# Mutations in a minibinder against an ArsR-type helix-turn-helix protein

## The starting interface

The starting design is a 90-residue minibinder that lays a four-stranded sheet against an HTH arsR-type domain-containing protein from Pseudomonadota. The structures and binding effects described here are model predictions, and experiments might show otherwise.

Target sequence, possibly one domain of the protein: MIFREPDQPQVIPALKVLGEANRLRILCELGLECRPVTDVITATGMGQSNVSFHLRVLREAGFVRAERRGPFIYYCLADPELLHILHDLKQWLDTRQALVAGMDHQLSRPTRPPSAGARTKGG

Starting binder sequence: GIRIESLSVIPLPGTNRFAGRIRFIDKDGKRLKAFAEFKEKDGHYRYKLIAIQDENGNPVPLSEYKDALRERAKIMEETVRELDEELRAQ

Folding the sequences together gives this model.
Amino acid sequence: MIFREPDQPQVIPALKVLGEANRLRILCELGLECRPVTDVITATGMGQSNVSFHLRVLREAGFVRAERRGPFIYYCLADPELLHILHDLKQWLDTRQALVAGMDHQLSRPTRPPSAGARTKGG
Amino acid sequence: GIRIESLSVIPLPGTNRFAGRIRFIDKDGKRLKAFAEFKEKDGHYRYKLIAIQDENGNPVPLSEYKDALRERAKIMEETVRELDEELRAQ
């Protein structure tokens, strides 16, 4: 049983870490390559202390790893599969929202078709 | 040689980069995953191999499959270009 309450201690903390918008932005901004903190600050527009705090939370949870390159610290995803897991969850959620919107349209109120989001092809 | 089973591609928001996951089978029937970035510049999508994992998620040295995957890079780059064009047309 994957989610039996006392026997799955890693899932709830992981979901709590991932359930924060700034941390998700940082994960997407890192992508598959390693980047220094200054690049993350510039790309996200977040403050330095805010970025550093979230990277520490991500690193302590095992989602990113730190790598020293001379005087700089670079951050990388610990496992590139994480982005595809998150994307699959988003795709599943988008499908559920489209089904709910379609049911509302059929029952009484016109609703706009589900918005066209980013799509994955082939996979 | 290798046989590619699938290519899953995710655009990285606000960037010209795409995160790809390539599921493939090697000559011995072993199933593996490769992770690569594709970077768009002037209509071209440059492949860069980042990591390879076995089906249990354990890292595999890039040197074991780097050349075989490189032989397929042009086809994968074209697939990413087609996906990017579809996304931009929305």

The sheet covers two neighbouring parts of the target. The first is a helix, where binder Ile10 rests against target Leu83, His84 and His87, and binder Phe35 against target Pro80, Glu81 and His84. Binder Arg21 and Lys33 form salt bridges with target Glu81, and binder Gln53 hydrogen-bonds to target Asp79, just before the helix.

The second is the end of another helix and the loop that follows it. Binder Arg17 hydrogen-bonds to the backbone of target Glu29, while binder Ala19, Glu37 and Ile50 gather around target Leu32. Target Glu33 forms a salt bridge with binder Lys48, but also lies close to the negative charge of binder Glu37.

## The binder's C-terminal region and first strand

The binder mutation Leu83His leaves predicted binding essentially unchanged from the starting design. This position lies in the binder's helix, where neither side chain holds a lasting contact with the target. Elsewhere, binder Leu12 comes to touch target Gly31 without evident benefit, and the starting design remains the running best.

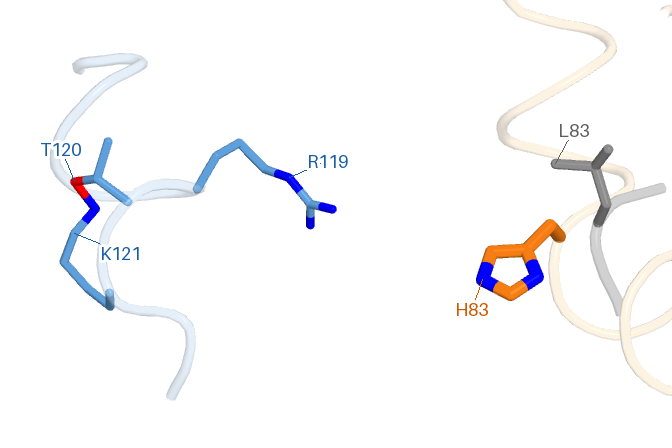
Binder Leu83His with target Arg119, Thr120 and Lys121, showing the old side chain in gray, the new one in orange and the target residues in blue. Dashes in these pictures mark polar contacts in a single prediction; the text goes by what most predictions agree on, which may be fewer bonds.

Gln90Thr performs about as well as the running best in silico. The binder's last residue has no stable partner on the target as either glutamine or threonine, and the mutation is not kept.

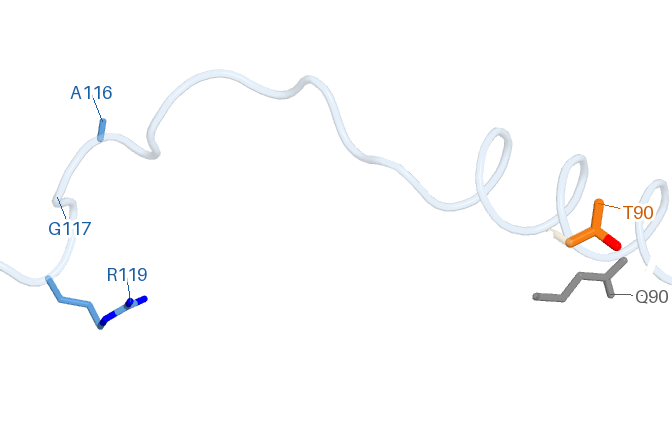
Binder Gln90Thr, shown with target Ala116, Gly117 and Arg119.

Ser8Gly comes out level in the prediction and is set aside. Serine at this position in the first strand only grazes target His84, and glycine does the same, although the binder shifts on the target. The serine side chain appears to contribute little in this design.

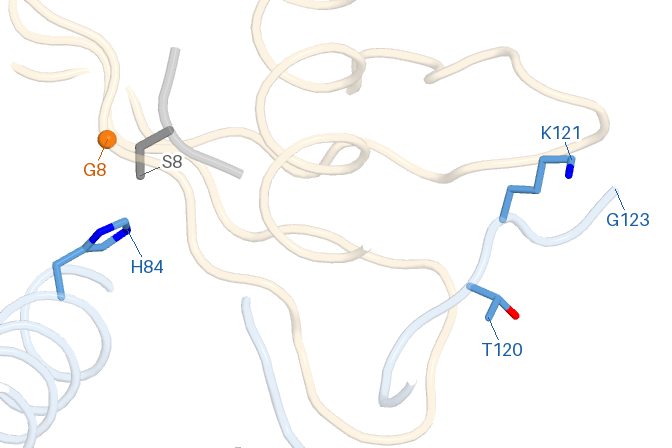
Binder Ser8Gly, shown with target His84, Thr120, Lys121 and Gly123.

Leu87Phe is expected neither to help nor to hurt. The binder's placement changes, but the aromatic ring, like the leucine before it, finds no consistent target contact from the binder's helix. The starting design is retained.

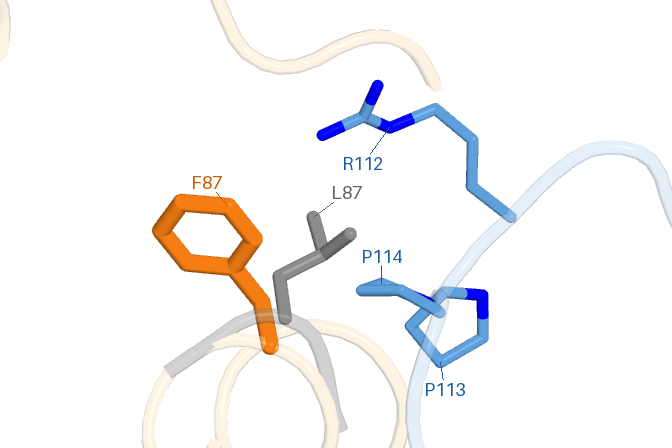
Binder Leu87Phe with target Arg112, Pro113 and Pro114, the earlier binder superimposed on the new pose.

## The sheet over target Leu32 and Glu33

Ile50Arg is predicted to improve binding and becomes the running best. Isoleucine in the binder's fourth strand lies against target Leu32 and Glu33. Arginine keeps the Leu32 contact and forms a salt bridge with Glu33, so its hydrocarbon stem and charged tip plausibly suit a surface where a nonpolar residue adjoins an acidic one.

The binder also repositions. Its Leu12 meets target Leu83, and its Arg17 gains a hydrogen bond to the backbone of target Cys28 and a salt bridge with target Glu33. Binder Glu37 loses its hydrogen bond to the backbone of target Leu32, and binder Lys48 loses its salt bridge with target Glu33. The gain may reflect this whole rearrangement.

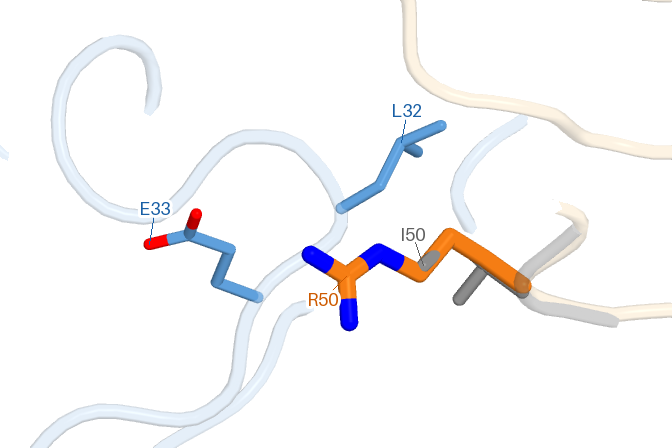
Binder Ile50Arg with target Leu32 and Glu33, the earlier binder superimposed on the new pose.

Phe35Trp, added to the Ile50Arg design, comes out ahead in the prediction and is carried forward. Before the mutation, this third-strand phenylalanine contacts target Pro80 and Glu81. Tryptophan keeps both and also reaches target Leu32 and His84, while binder Ser8 gains a hydrogen bond to that histidine. The larger ring probably helps by spanning the target's loop and helix.

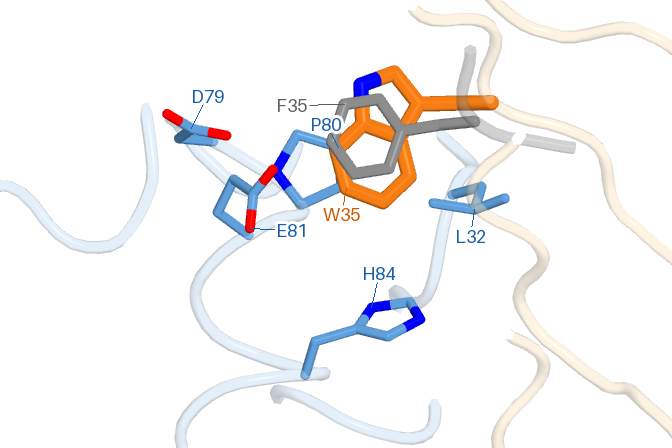
Binder Phe35Trp, shown with target Leu32, Asp79, Pro80, Glu81 and His84.

## The binder's helix and terminus

With Gln90Tyr, predicted binding is about the same as for the running best, Ile50Arg/Phe35Trp. Tyrosine at the end of the binder engages the target no more steadily than glutamine does, and it is not adopted.

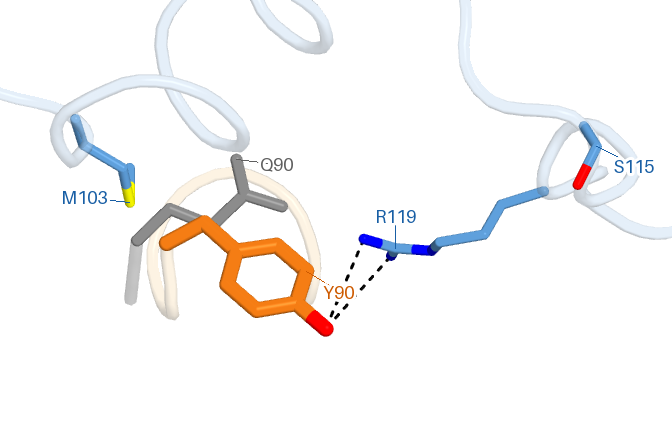
Binder Gln90Tyr, shown with target Met103, Ser115 and Arg119.

Leu83Phe makes no appreciable difference in silico, so the running best stands. Leucine, histidine and phenylalanine all lack a persistent target contact at this binder position, which suggests that it lies outside the working interface.

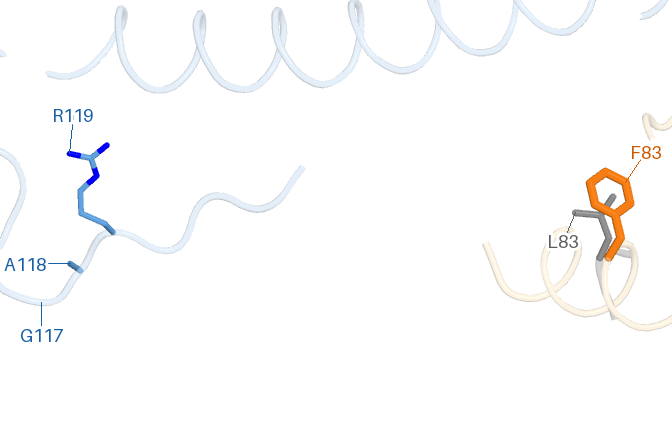
Binder Leu83Phe, shown with target Gly117, Ala118 and Arg119.

## The patch around target Leu83

Leu12Phe is predicted to impair binding severely and is discarded. Leucine in this binder loop rests on target Leu83, whereas the phenylalanine variant cannot be placed reliably on the target. The rigid, bulkier ring may not fit the available space, but there is no dependable structure to confirm this.

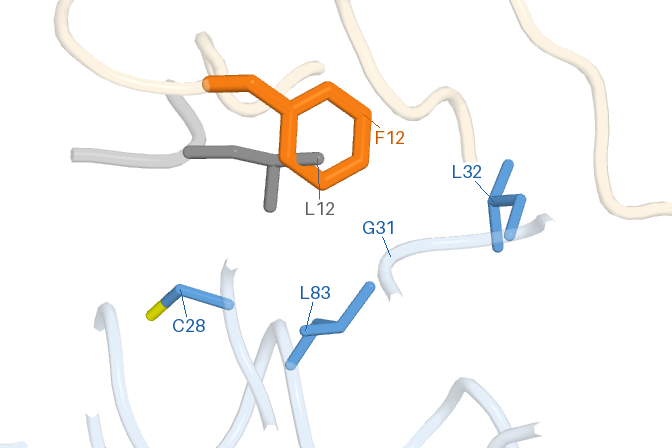
Binder Leu12Phe, shown with target Cys28, Gly31, Leu32 and Leu83.

Ile10Asn underperforms the running best by a wide margin in silico and is not kept. Binder Ile10 sits against target Leu83, His84 and His87, and with asparagine the prediction finds no convincing arrangement of the complex. A polar amide is probably a poor substitute for hydrocarbon against a leucine and histidine rings.

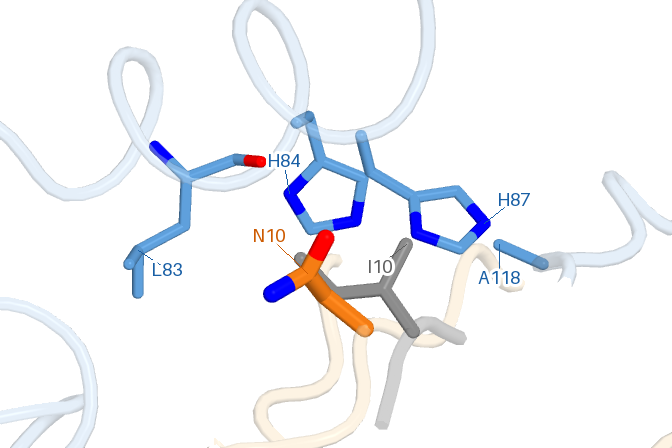
Binder Ile10Asn with target Leu83, His84, His87 and Ala118, the variant superimposed on the earlier design's pose.

## Polar contacts at target Glu33 and His84

Glu37Gln outperforms the running best in silico and joins the retained mutations. Glutamate in the binder's third strand touches target Glu33, bringing negative charges together. Glutamine keeps the contact and hydrogen-bonds to Glu33. Because the side chains are nearly the same size, the likely cause is the exchange of repulsion for a favourable polar interaction.

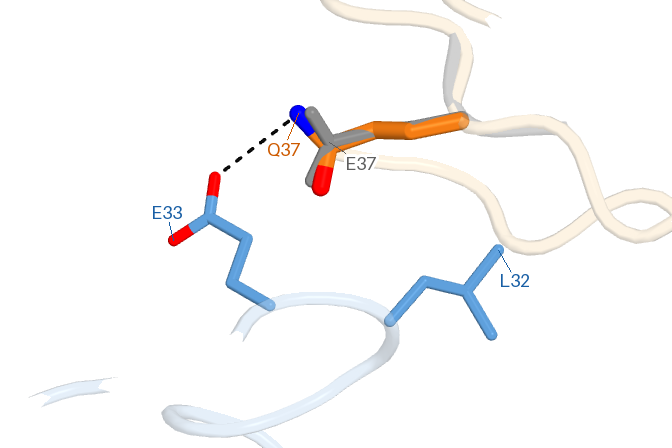
Binder Glu37Gln, shown with target Leu32 and Glu33.

Ser8Asn leaves predicted binding about level with Ile50Arg/Phe35Trp/Glu37Gln and is not carried forward. Binder Ser8 hydrogen-bonds to target His84 through both backbone and side chain, whereas asparagine only brushes it. Binder Arg50 also trades its salt bridge with target Glu33 for a hydrogen bond to the backbone of target Leu32. Either these changes offset one another or the lost bonds count for little.

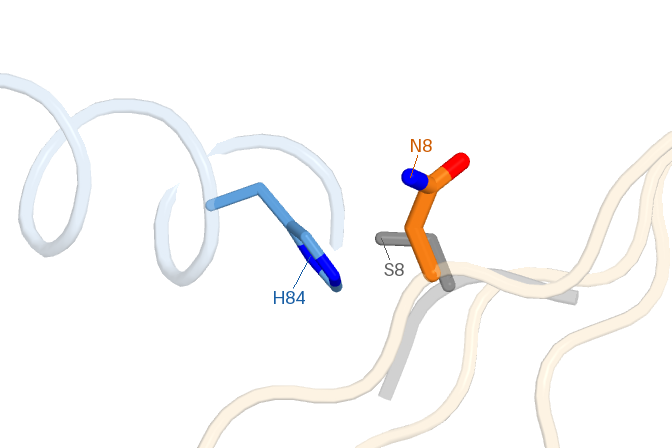
Binder Ser8Asn, shown with target His84.

Arg17Leu is expected to hurt binding greatly, and the running best is retained. Although it lies near the positive charge of target Arg35, this second-strand arginine hydrogen-bonds to the backbones of target Cys28 and Glu29, and both touches and forms salt bridges with target Glu29 and Glu33. Leucine makes only a glancing contact with Glu33. A shorter, uncharged side chain seems to offer this acidic site very little.

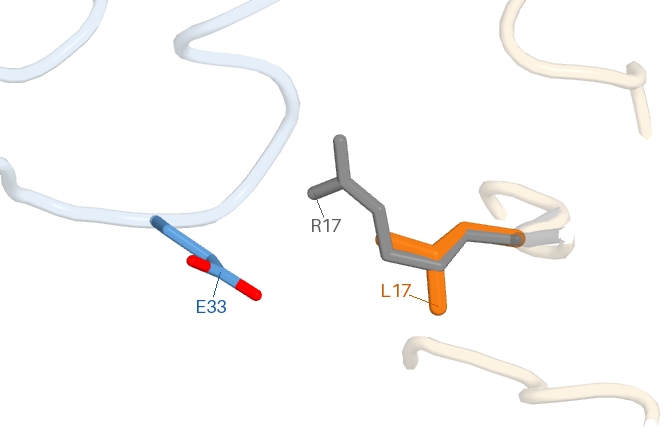
Binder Arg17Leu with target Glu33, the earlier binder superimposed on the new pose.

Arg17Lys roughly matches the running best in the prediction and does not replace it. Lysine keeps the salt bridge with target Glu33 and remains near target Arg35, but gives up the backbone hydrogen bonds and the pairing with target Glu29. Taken with the leucine result, this suggests that a positive charge reaching Glu33 matters more than arginine's full network.

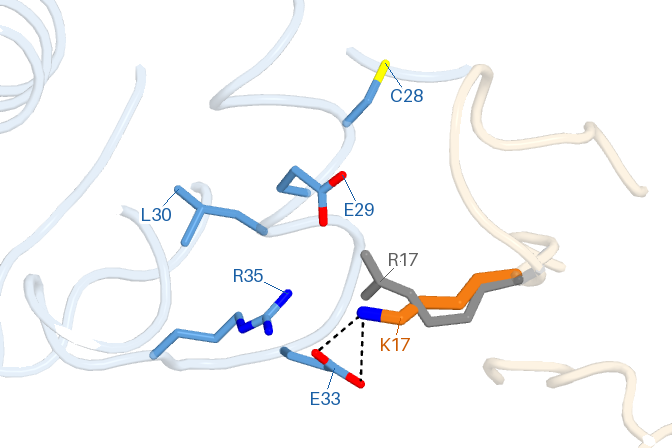
Binder Arg17Lys, shown with target Cys28, Glu29, Leu30, Glu33 and Arg35.

## The first strand against the target helix

With Ile10Val, predicted binding is essentially unchanged, and isoleucine stays. Valine preserves the contacts with target Leu83, His84 and His87 and adds one with target Ala118. As the binder shifts, its Leu7 forms a backbone-to-backbone hydrogen bond with target Lys121, and its Arg50 hydrogen-bonds to the backbone of target Leu32. A smaller nonpolar side chain appears sufficient, though the added contacts bring no net gain.

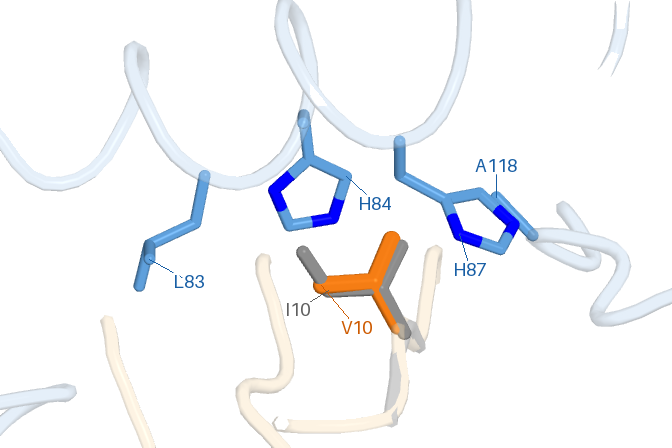
Binder Ile10Val with target Leu83, His84, His87 and Ala118, the earlier binder superimposed on the new pose.

Ile10Thr comes out far behind in the prediction and is dropped. Where isoleucine sits against target Leu83, His84 and His87, threonine leaves the binder without a well-defined placement. Threonine has almost the shape of the tolerated valine, with a hydroxyl replacing a methyl group. Together with the asparagine result, this points to polarity as the likely problem.

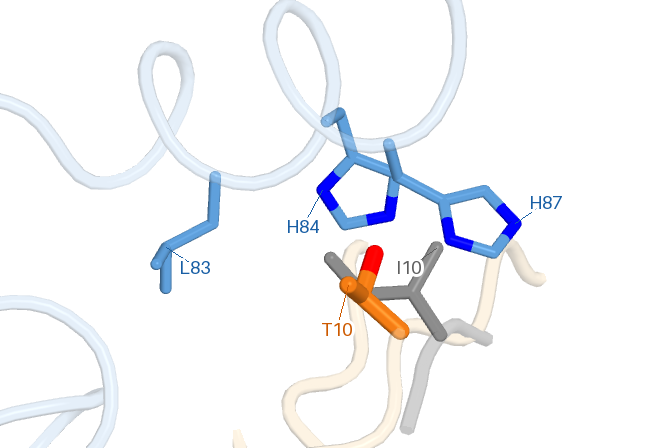
Binder Ile10Thr with target Leu83, His84 and His87, the variant superimposed on the earlier design's pose.

## The interface as a whole

The best design overall is Ile50Arg/Phe35Trp/Glu37Gln. Its predicted binding is much improved over the starting design, and its interface is modelled with confidence.

Final binder sequence: GIRIESLSVIPLPGTNRFAGRIRFIDKDGKRLKAWAQFKEKDGHYRYKLRAIQDENGNPVPLSEYKDALRERAKIMEETVRELDEELRAQ

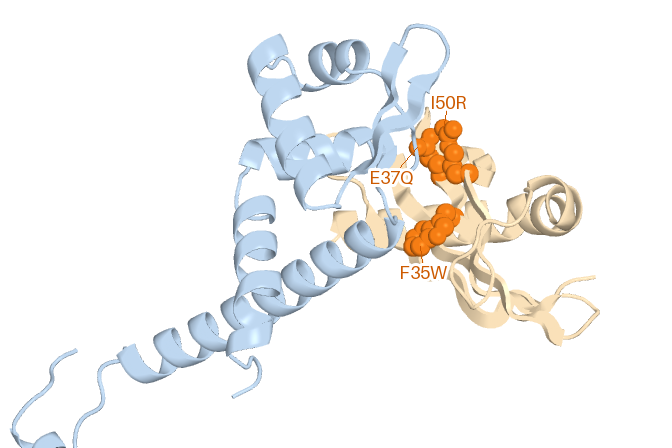
The whole final complex, with the target in pale blue, the binder in pale orange and the side chains changed by Ile50Arg/Phe35Trp/Glu37Gln as orange spheres.

Along the target helix, the predictions favour nonpolar side chains of suitable size: isoleucine or valine at binder position 10 against target Leu83, His84 and His87, and leucine at binder position 12. Tryptophan is preferred at binder position 35, where it links that helix to target Leu32. Binder Arg21, Arg23 and Lys33 pair with target Glu81, although no variant tests their contribution.

Around target Glu33, the predictions favour positive charge and hydrogen-bond donors on the binder: arginine or lysine at position 17, arginine at 50 and glutamine at 37. The mutations tried at binder positions 8, 83, 87 and 90 make little difference. The binder features that the predictions argue against are a polar residue at 10, phenylalanine at 12, an uncharged residue such as leucine at 17, and a negative charge at 37 beside target Glu33.